# Design review: an antibody Fv against chicken TBC1D23

The target is TBC1 domain family member 23 (TBC1D23) from Gallus gallus; the sequence used may cover just one domain. The binding site is a loop and the helices around it.

Target sequence: QLPADLRAKVWKIALNVVGKGDSLASWDGCLDLPEQSIIHKDCQELIDRLSVPEDEKSVLLLDIESVITFYCKSRNVKYSSCLGWIHLLRPLVHLRLPRSDLYNCFYAIMNKYIPRDCFLKGRPFHLFRLLLQYHEPELCSFLDTKKMTPDSYALNWLGSLFSYYCSTEVTQAIWDGYLQQA

Starting Fv: VH: EVQLVQSGAEVKKPGESLKISCKGSGYSFTSYWIGWVRQMPGKGLEWMGMIWPNDEDEFYSPSFQGQVTISADKSITTAYLQWSSLKASDTAMYYCARLDYWEYGWFDPWGQGTLVTVSS VL: DIVMTQTPLSSPVTLGQPASISCRSSQSLVHREGNTYLSWLQQRPGQPPRLLIYKISNRFSGVPDRFSGSGAGTDFTLKISRVEAEDVGVYYCMQATHSPLTFGGGTKVEIK

Predicted starting complex, target first:
Amino acid sequence: QLPADLRAKVWKIALNVVGKGDSLASWDGCLDLPEQSIIHKDCQELIDRLSVPEDEKSVLLLDIESVITFYCKSRNVKYSSCLGWIHLLRPLVHLRLPRSDLYNCFYAIMNKYIPRDCFLKGRPFHLFRLLLQYHEPELCSFLDTKKMTPDSYALNWLGSLFSYYCSTEVTQAIWDGYLQQA
Amino acid sequence: EVQLVQSGAEVKKPGESLKISCKGSGYSFTSYWIGWVRQMPGKGLEWMGMIWPNDEDEFYSPSFQGQVTISADKSITTAYLQWSSLKASDTAMYYCARLDYWEYGWFDPWGQGTLVTVSS
Amino acid sequence: DIVMTQTPLSSPVTLGQPASISCRSSQSLVHREGNTYLSWLQQRPGQPPRLLIYKISNRFSGVPDRFSGSGAGTDFTLKISRVEAEDVGVYYCMQATHSPLTFGGGTKVEIK
């Protein structure tokens, strides 16, 4: 596992975003999507769970909401809470990245690791569970105890790069190993 | 030496498609933006858009959004500018240029240019 | 879009005399992190543009010291202290602080 103070640098190198600069320079600064209230609510819920001073929360909220809004506008994508983007952003937010790095890392993760098409119902989710059972039986048993079906947690996990059901600390540990392999 | 070498001049008819190239060498291709700039005959420079080749993050000037496609193939260190249906008004010189760090905000080097002529 | 207005449009100059080119932006070019991404380009006849000055006043490698840049905020100037025959061409200011990146309309420097 990486020391926390080095993690931000290592992840930026692994995602190959060093030197990419401020992609949000092209953004008009407007938070005016039809779904903006949903974006705001989801960002607020993330911020509310963070252990940061209250005076820092308002700036961080604006940064996260700006990143999501800019991504949606520049990619012509409609935001939905079930896309799992808050779960992707959570480990990055804990790195205390500037807004430009937050966007660049988020985009790189979305582009490189998140499948464009979600798995169809009945696609190999049950095979995924069988492989999980073989390699990680305690985790598989835990998921069964929570009554999570294979298609629900495989989709949520792959869509959030394993963040959805994990604490930030666990997710960061997974990402430390996973991003370096790429 | 850092170089951008563009594909040769093109003569086309309206309605035809076209893809011109810009091959980079002498630097880490995936660590810099590549931008495209149009210069119409006797006119100034117009930024068309740019791409981050590593993850294909791309941005377009509003004037060119939907008019062209910018792409890159990092395995051969090449960026592309592409039209699906050319118009006579697309007659121009097209340059690619490398943006050297966002914090510096400037283009160097520039490609030699690709002259595109569209006539009926 | 940030409009970049250059004056004059044409600058005929006697060899060895100074030339001064003005560039005005419709908005401040100071980036939120503090730098001002204003560049000057030279395009000699029949050639691609080449970088002269970046971040207002920094001379790019290989650019003669007769070229200098100055300004702040919205008003910028490129000066050539002694125009030489090789300086004939069109000069553009460019901003990269805001997207889309925009150029000035150009100033033609020529020998009279």
């Amino acid at each position: 596992q990486l020391p926390a103070d080095l993690r931000a640098k290592v992840w930026k190198i692994a995602l190959n975003v060093v030197g990419k600069g401020d992609s949000l320079a092209s953004w008009d600064g407007c938070l005016d999507l039809p779904e903006q209230s949903i974006i705001h609510k989801d960002c607020q819920e993330l911020i509310d769970r963070l252990s940061v001073p209250e005076d820092e929360k308002s700036v961080l909220l604006l940064d996260i909401e700006s990143v999501i809004t800019f991504y949606c506008k520049s990619r012509n994508v409609k935001y939905s809470s079930c896309l799992g983007w808050i779960h992707l952003l959570r480990p990055l937010v804990h790195l205390r990245l500037p807004r430009s790095d937050l966007y660049n890392c988020f985009y790189a993760i979305m582009n490189k690791y998140i499948p464009r098409d979600c798995f169809l119902k009945g696609r190999p989710f049950h095979l995924f569970r069988l492989l999980l059972q073989y390699h990680e039986p305690e985790l598989c048993s835990f998921l069964d105890t929570k009554k999570m079906t294979p298609d629900s947690y495989a989709l949520n996990w792959l869509g959030s790069l394993f963040s959805y059901y994990c604490s930030t600390e666990v997710t960061q540990a997974i990402w430390d190993g996973y991003l370096q392999q790429a | 030496e850092v170089q951008l070498v563009q594909s040769g001049a093109e003569v086309k008819k309206p309605g035809e498609s076209l893809k011109i190239s810009c091959k980079g060498s002498g630097y880490s291709f995936t660590s810099y933006w590549i931008g495209w700039v149009r210069q119409m005959p006797g006119k100034g420079l117009e930024w068309m858009g740019m791409i981050w080749p590593n993850d294909e993050d791309e941005f377009y000037s509003p004037s060119f959004q939907g008019q062209v496609t910018i792409s890159a193939d990092k395995s051969i260190t090449t960026a592309y500018l592409q039209w699906s249906s050319l118009k006579a008004s697309d007659t121009a010189m097209y340059y690619c240029a490398r943006l050297d760090y966002w914090e510096y905000g400037w283009f160097d080097p520039w490609g030699q240019g690709t002259l595109v002529t569209v006539s009926s | 879009d940030i409009v970049m207005t250059q004056t004059p449009l044409s600058s005929p100059v006697t060899l060895g005399q100074p030339a001064s080119i003005s560039c005005r932006s419709s908005q401040s070019l100071v980036h939120r992190e503090g730098n001002t991404y204003l560049s000057w380009l030279q395009q000699r006849p029949g050639q691609p543009p080449r970088l002269l000055i970046y971040k207002i006043s920094n001379r790019f490698s290989g650019v003669p010291d007769r070229f200098s840049g100055s300004g702040a905020g919205t008003d910028f100037t490129l000066k050539i202290s002694r125009v030489e025959a090789e300086d004939v061409g069109v000069y553009y200011c460019m901003q990269a602080t805001h997207s889309p990146l925009t150029f000035g309309g150009g100033t033609k420097v020529e020998i009279k």

HC and LC mark the binder's heavy and light chains, each numbered sequentially rather than by an antibody scheme. Residues without a chain label belong to the target. Its loop contributes N16 and V18 through D22, while its helices add L15, S23, A25, S26, F70, Y103, Y107, A108, N111 and K112.

All structures and outcomes here are computed predictions, not measurements. Each round compares a variant with the reference, the best design so far.

## 1. HC W52->D

For HC W52->D, predicted binding is far lower, and the starting design remains the reference. The tryptophan lies against V17, G19 and K20 and hydrogen-bonds to the N16 backbone. The aspartate variant cannot be placed reliably, probably because a small, charged side chain cannot replace a broad ring covering the loop.

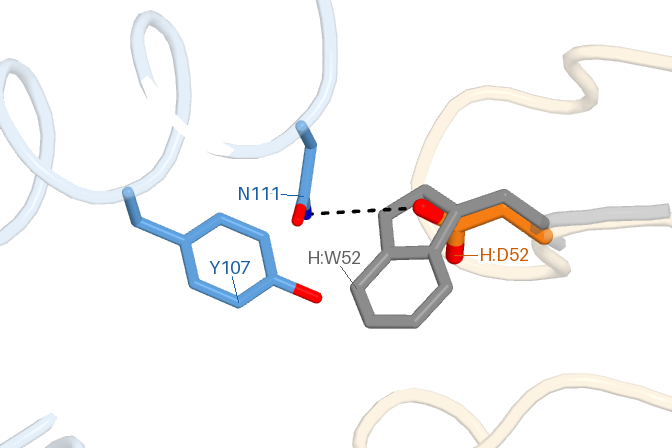
HC W52->D near target Y107 and N111, with the old binder overlaid on the new pose, the old side chain gray, the new one orange and target residues blue. In every panel, a dashed line is a polar contact in that particular model; the discussion ignores those that don't recur across predictions.

## 2. HC F59->R

Computed against the reference, HC F59->R is positive for binding and is carried forward. Phenylalanine rests against S23 and F70. Arginine keeps the S23 contact and hydrogen-bonds to both its side chain and backbone, which may outweigh sitting near the positive K20. Elsewhere, HC N54 gains a hydrogen bond to K112, and LC H31 loses one to D22.

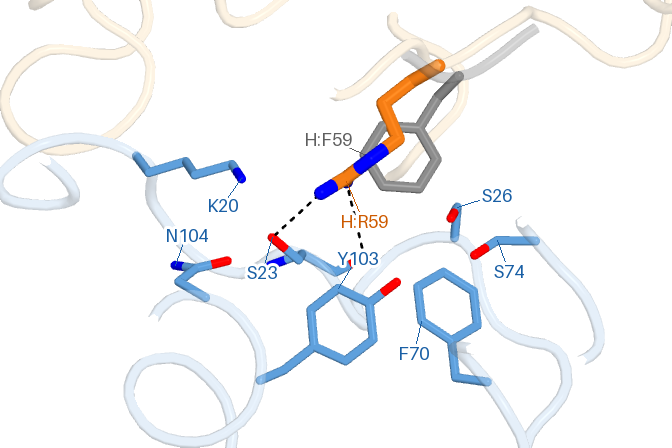
HC F59->R among target K20, S23, S26, F70 and Y103.

## 3. HC R59->E

Owing to HC R59->E, the modelled complex weakens sharply, so arginine stays. The reference hydrogen-bonds to S23 from this position, whereas the variant has no dependable binding geometry. Nearby K20 might seem to invite an acid, but both phenylalanine and arginine do better, perhaps because their larger side chains cover more of this surface.

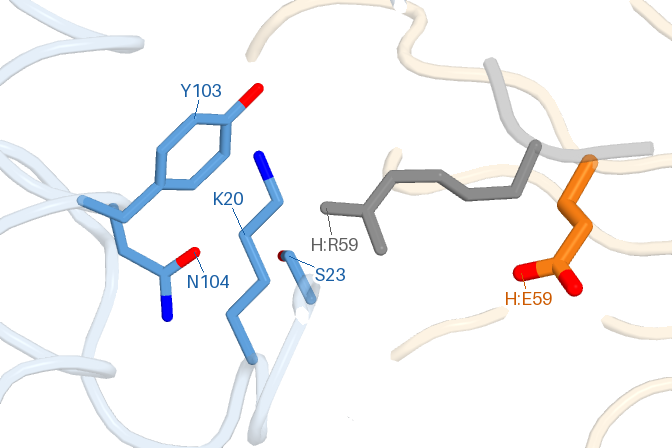
HC R59->E with target K20, S23, Y103 and N104.

## 4. HC D57->L

If HC D57->L is introduced, binding is expected to weaken greatly, and the reference stands. The aspartate forms a salt bridge with K20 and fits against K20 and Y107. With leucine, the prediction settles on no convincing complex. Losing the charge pair is a likely contributor.

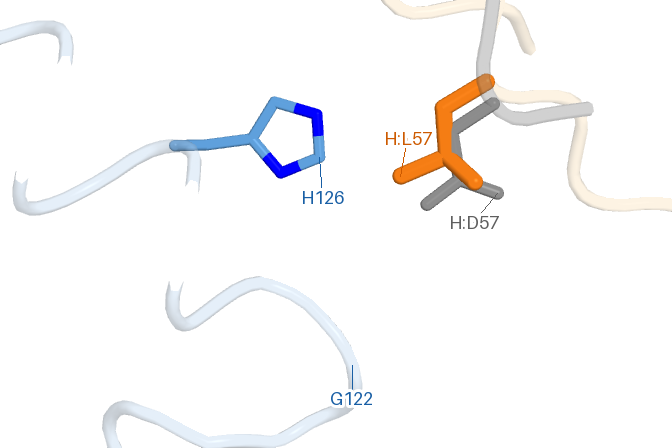
HC D57->L near target G122 and H126, with the old binder overlaid on the new pose.

## 5. HC D57->V

With HC D57->V, the binder appears in the model to bind less tightly, so aspartate is retained. Valine still touches K20 and Y107 but cannot form the salt bridge, and HC N54 loses its hydrogen bonds to L15 and K112. Valine costs less than leucine, yet both suggest that nonpolar contact cannot substitute for charge here.

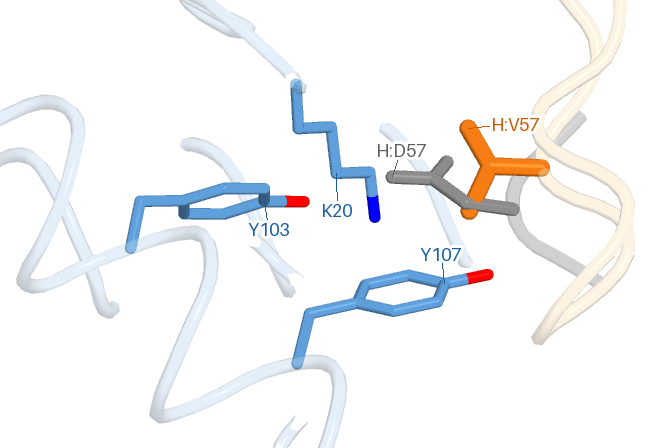
HC D57->V beside target K20, Y103 and Y107.

## 6. HC N54->D

With HC N54->D, the binder is predicted to hold the target more firmly, and the change joins HC R59 in the reference. Asparagine hydrogen-bonds to N16, K112 and the L15 backbone. Aspartate stays against N16 and K112 but trades those bonds for a salt bridge with K112. Adding charge at nearly the same size seems to repay that trade, even though HC T30 also loses a hydrogen bond to N16.

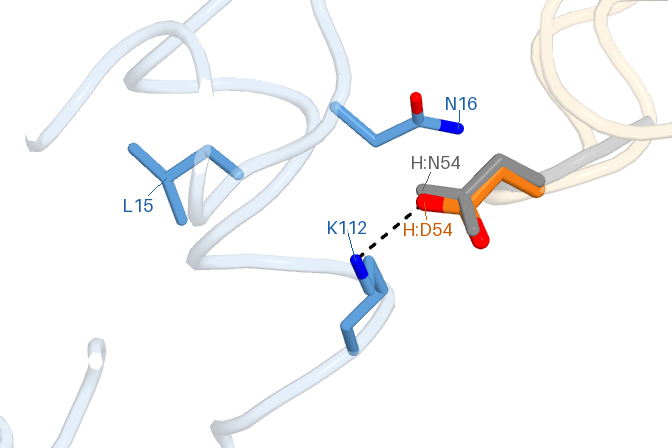
HC N54->D with target L15, N16 and K112.

## 7. HC T30->H / LC S99->T

For HC T30->H / LC S99->T, predicted binding is about steady, and neither change is kept. HC position 30 bonds to N16 through its backbone, which histidine does too. Threonine at LC 99 touches S26 as serine does. The preserved contacts fit the flat result, and a new hydrogen bond from HC S31 to N16 brings no evident net gain.

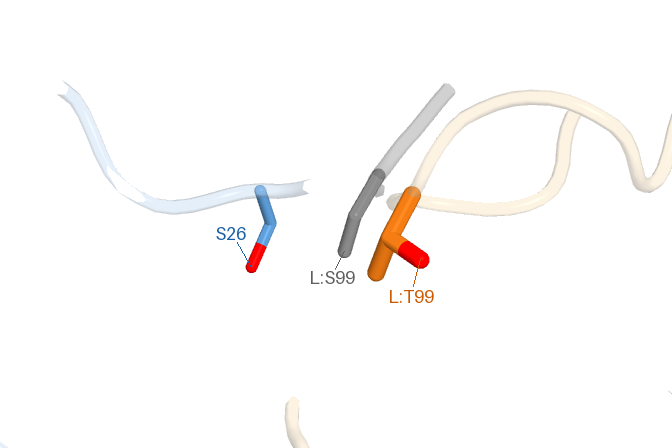
LC S99->T next to target S26.

## 8. HC D55->S

Computed against the reference, HC D55->S is strongly negative for binding and is dropped. This aspartate also pairs with K20, while nestling against Y107, A108 and K112. The serine variant yields no trustworthy pose. A shorter, neutral side chain presumably cannot bridge the loop and helix in the same way.

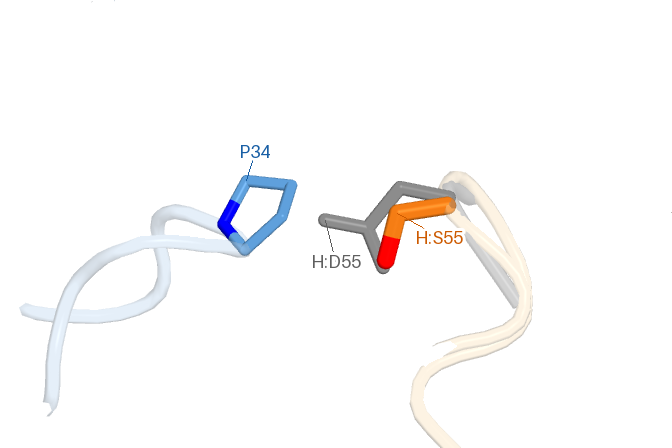
HC D55->S near target P34, with the old binder overlaid on the new pose.

## 9. HC D54->N / HC W102->L

Owing to HC D54->N / HC W102->L, the modelled complex weakens, leaving the reference unchanged. Asparagine recovers its hydrogen bonds to L15, N16 and K112 but gives up the salt bridge. Leucine touches G19 and G21 as tryptophan does. Round 6 points to the lost charge as a cause; leucine's own effect is unresolved.

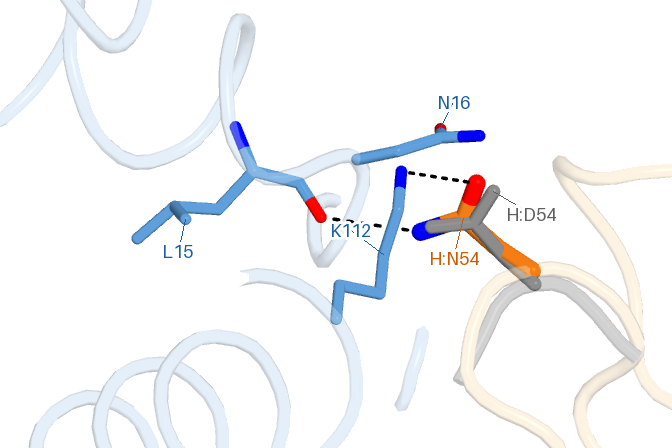
HC D54->N with target L15, N16 and K112.

## 10. HC W102->Q / LC S99->F

If HC W102->Q / LC S99->F is introduced, binding is expected to improve, and both changes enter the reference. Tryptophan lies over G19 and G21; glutamine gives up G21 but stays on G19, with a hydrogen bond between their backbones. Phenylalanine extends the LC contact from S26 to include A25. Either the backbone pairing or the wider nonpolar contact could help, and neither is tested alone.

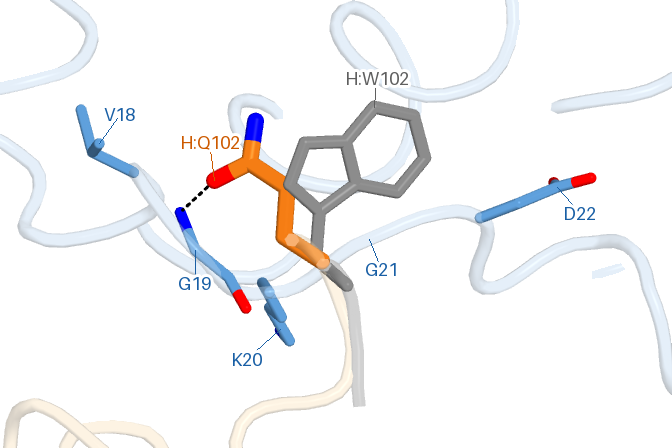
HC W102->Q along target V18, G19, K20, G21 and D22.

## 11. HC Y101->L

With HC Y101->L, the binder appears in the model to bind about as tightly, and tyrosine stays. Its ring rests on G21, whereas leucine only grazes G19 through D22. HC E56 gains a salt bridge with R116, and LC F99 loses contact with A25. These shifts may cancel, or the ring may contribute little.

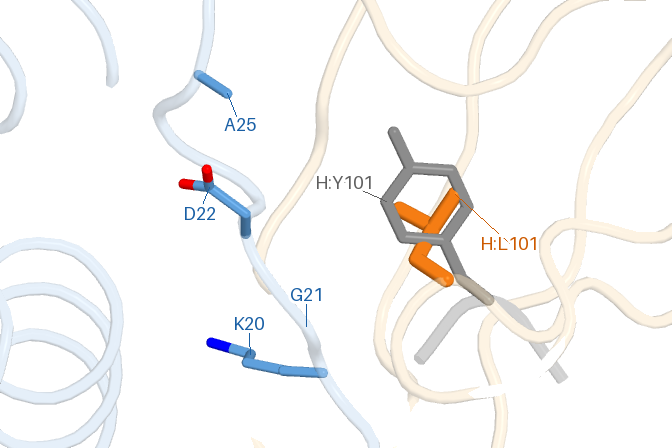
HC Y101->L near target K20, G21, D22 and A25.

## 12. HC D55->R / HC Q102->W

With HC D55->R / HC Q102->W, the binder is predicted to hold the target far less firmly, and the pair is dropped. Arginine hydrogen-bonds to the L15 and A108 backbones, but forfeits the K20 salt bridge and puts positive charge beside K112. HC D54 also loses its bridge to K112. Tryptophan keeps the G19 backbone bond and adds contact with G21 and S100, so the charge reversal is the likelier cause, though it is not isolated.

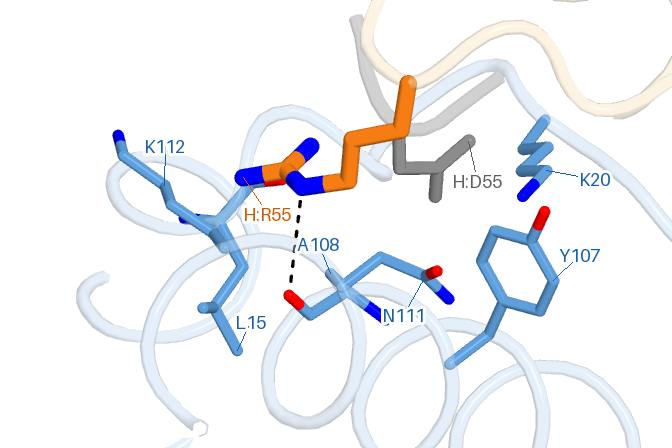
HC D55->R among target L15, K20, Y107, A108, N111 and K112.

## 13. HC W52->E / HC R59->Y

For HC W52->E / HC R59->Y, predicted binding is far lower, and the reference holds. In the reference, tryptophan covers G19 and K20 and bonds to the N16 backbone, while arginine leans on F70. The variant's placement is too uncertain to read contacts from. The result echoes the acid at HC 52 in round 1, but tyrosine's share is unknown.

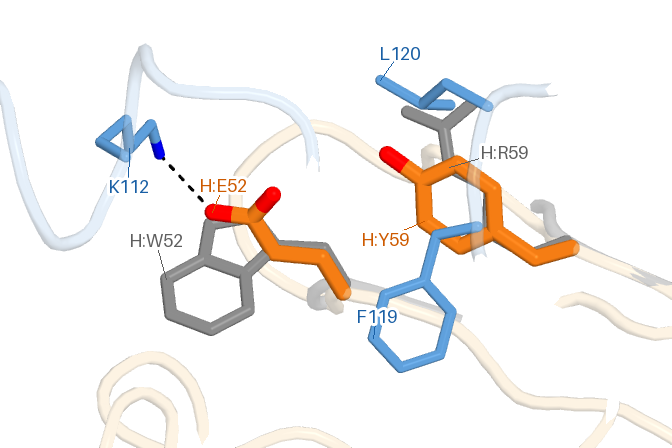
HC W52->E / HC R59->Y with target K112, F119 and L120, the old binder overlaid on the new pose.

## 14. HC D54->R / HC Q102->W

Computed against the reference, HC D54->R / HC Q102->W is strongly negative for binding and is not kept. Arginine still touches N16 and K112, but like charges now meet in place of the salt bridge. Tryptophan regains G21 and loses the G19 backbone bond. Repulsion from K112 would fit rounds 6 and 9, although both changes may contribute.

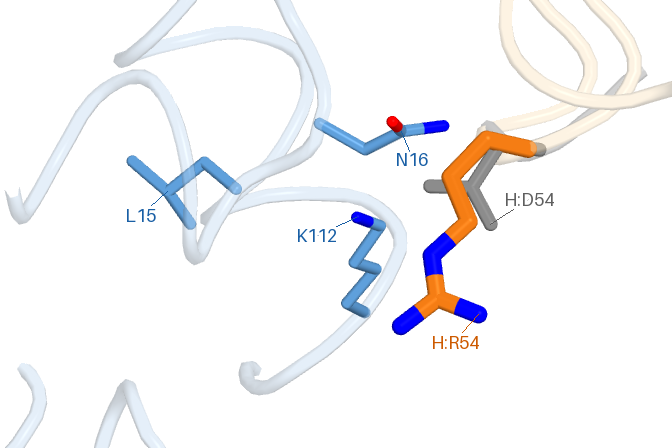
HC D54->R with target L15, N16 and K112.

## The best design and what the target wants

The round 10 design is best overall, with predicted binding far better than the start and a moderately confident interface. It carries HC N54->D / HC F59->R / HC W102->Q / LC S99->F.

Final Fv: VH: EVQLVQSGAEVKKPGESLKISCKGSGYSFTSYWIGWVRQMPGKGLEWMGMIWPDDEDERYSPSFQGQVTISADKSITTAYLQWSSLKASDTAMYYCARLDYQEYGWFDPWGQGTLVTVSS VL: DIVMTQTPLSSPVTLGQPASISCRSSQSLVHREGNTYLSWLQQRPGQPPRLLIYKISNRFSGVPDRFSGSGAGTDFTLKISRVEAEDVGVYYCMQATHFPLTFGGGTKVEIK

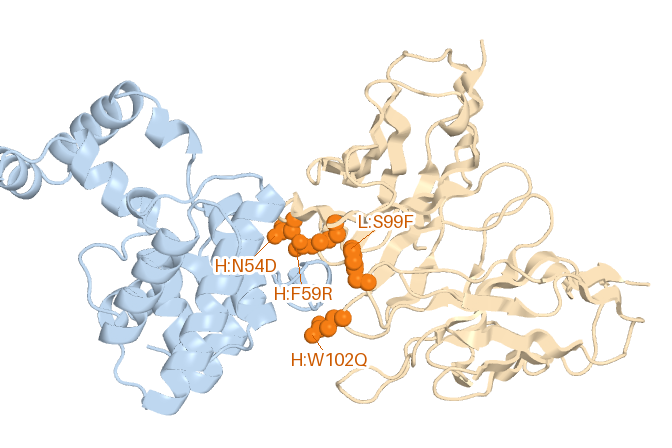
The whole final complex, with the target pale blue, the binder pale orange and side chains that differ from the start as orange spheres.

The predictions favor an interface carried by CDR-H2, with acids facing the target's lysines: HC D55 and HC D57 for K20, and HC D54 for K112. They also favor tryptophan at HC 52, spread over the target loop. Arginine does best of the residues tried at HC 59, although its S23 hydrogen bonds are absent from the final model, leaving the reason uncertain. HC Q102 and LC F99 are supported as a pair, while HC 30 and HC 101 tolerate the changes tried. HC W33 contacts K20 but is untested.

The predictions argue against acids at HC 52 or 59, against neutral replacements for the aspartates at HC 54, 55 and 57, and against arginine at HC 54 or 55 beside K112.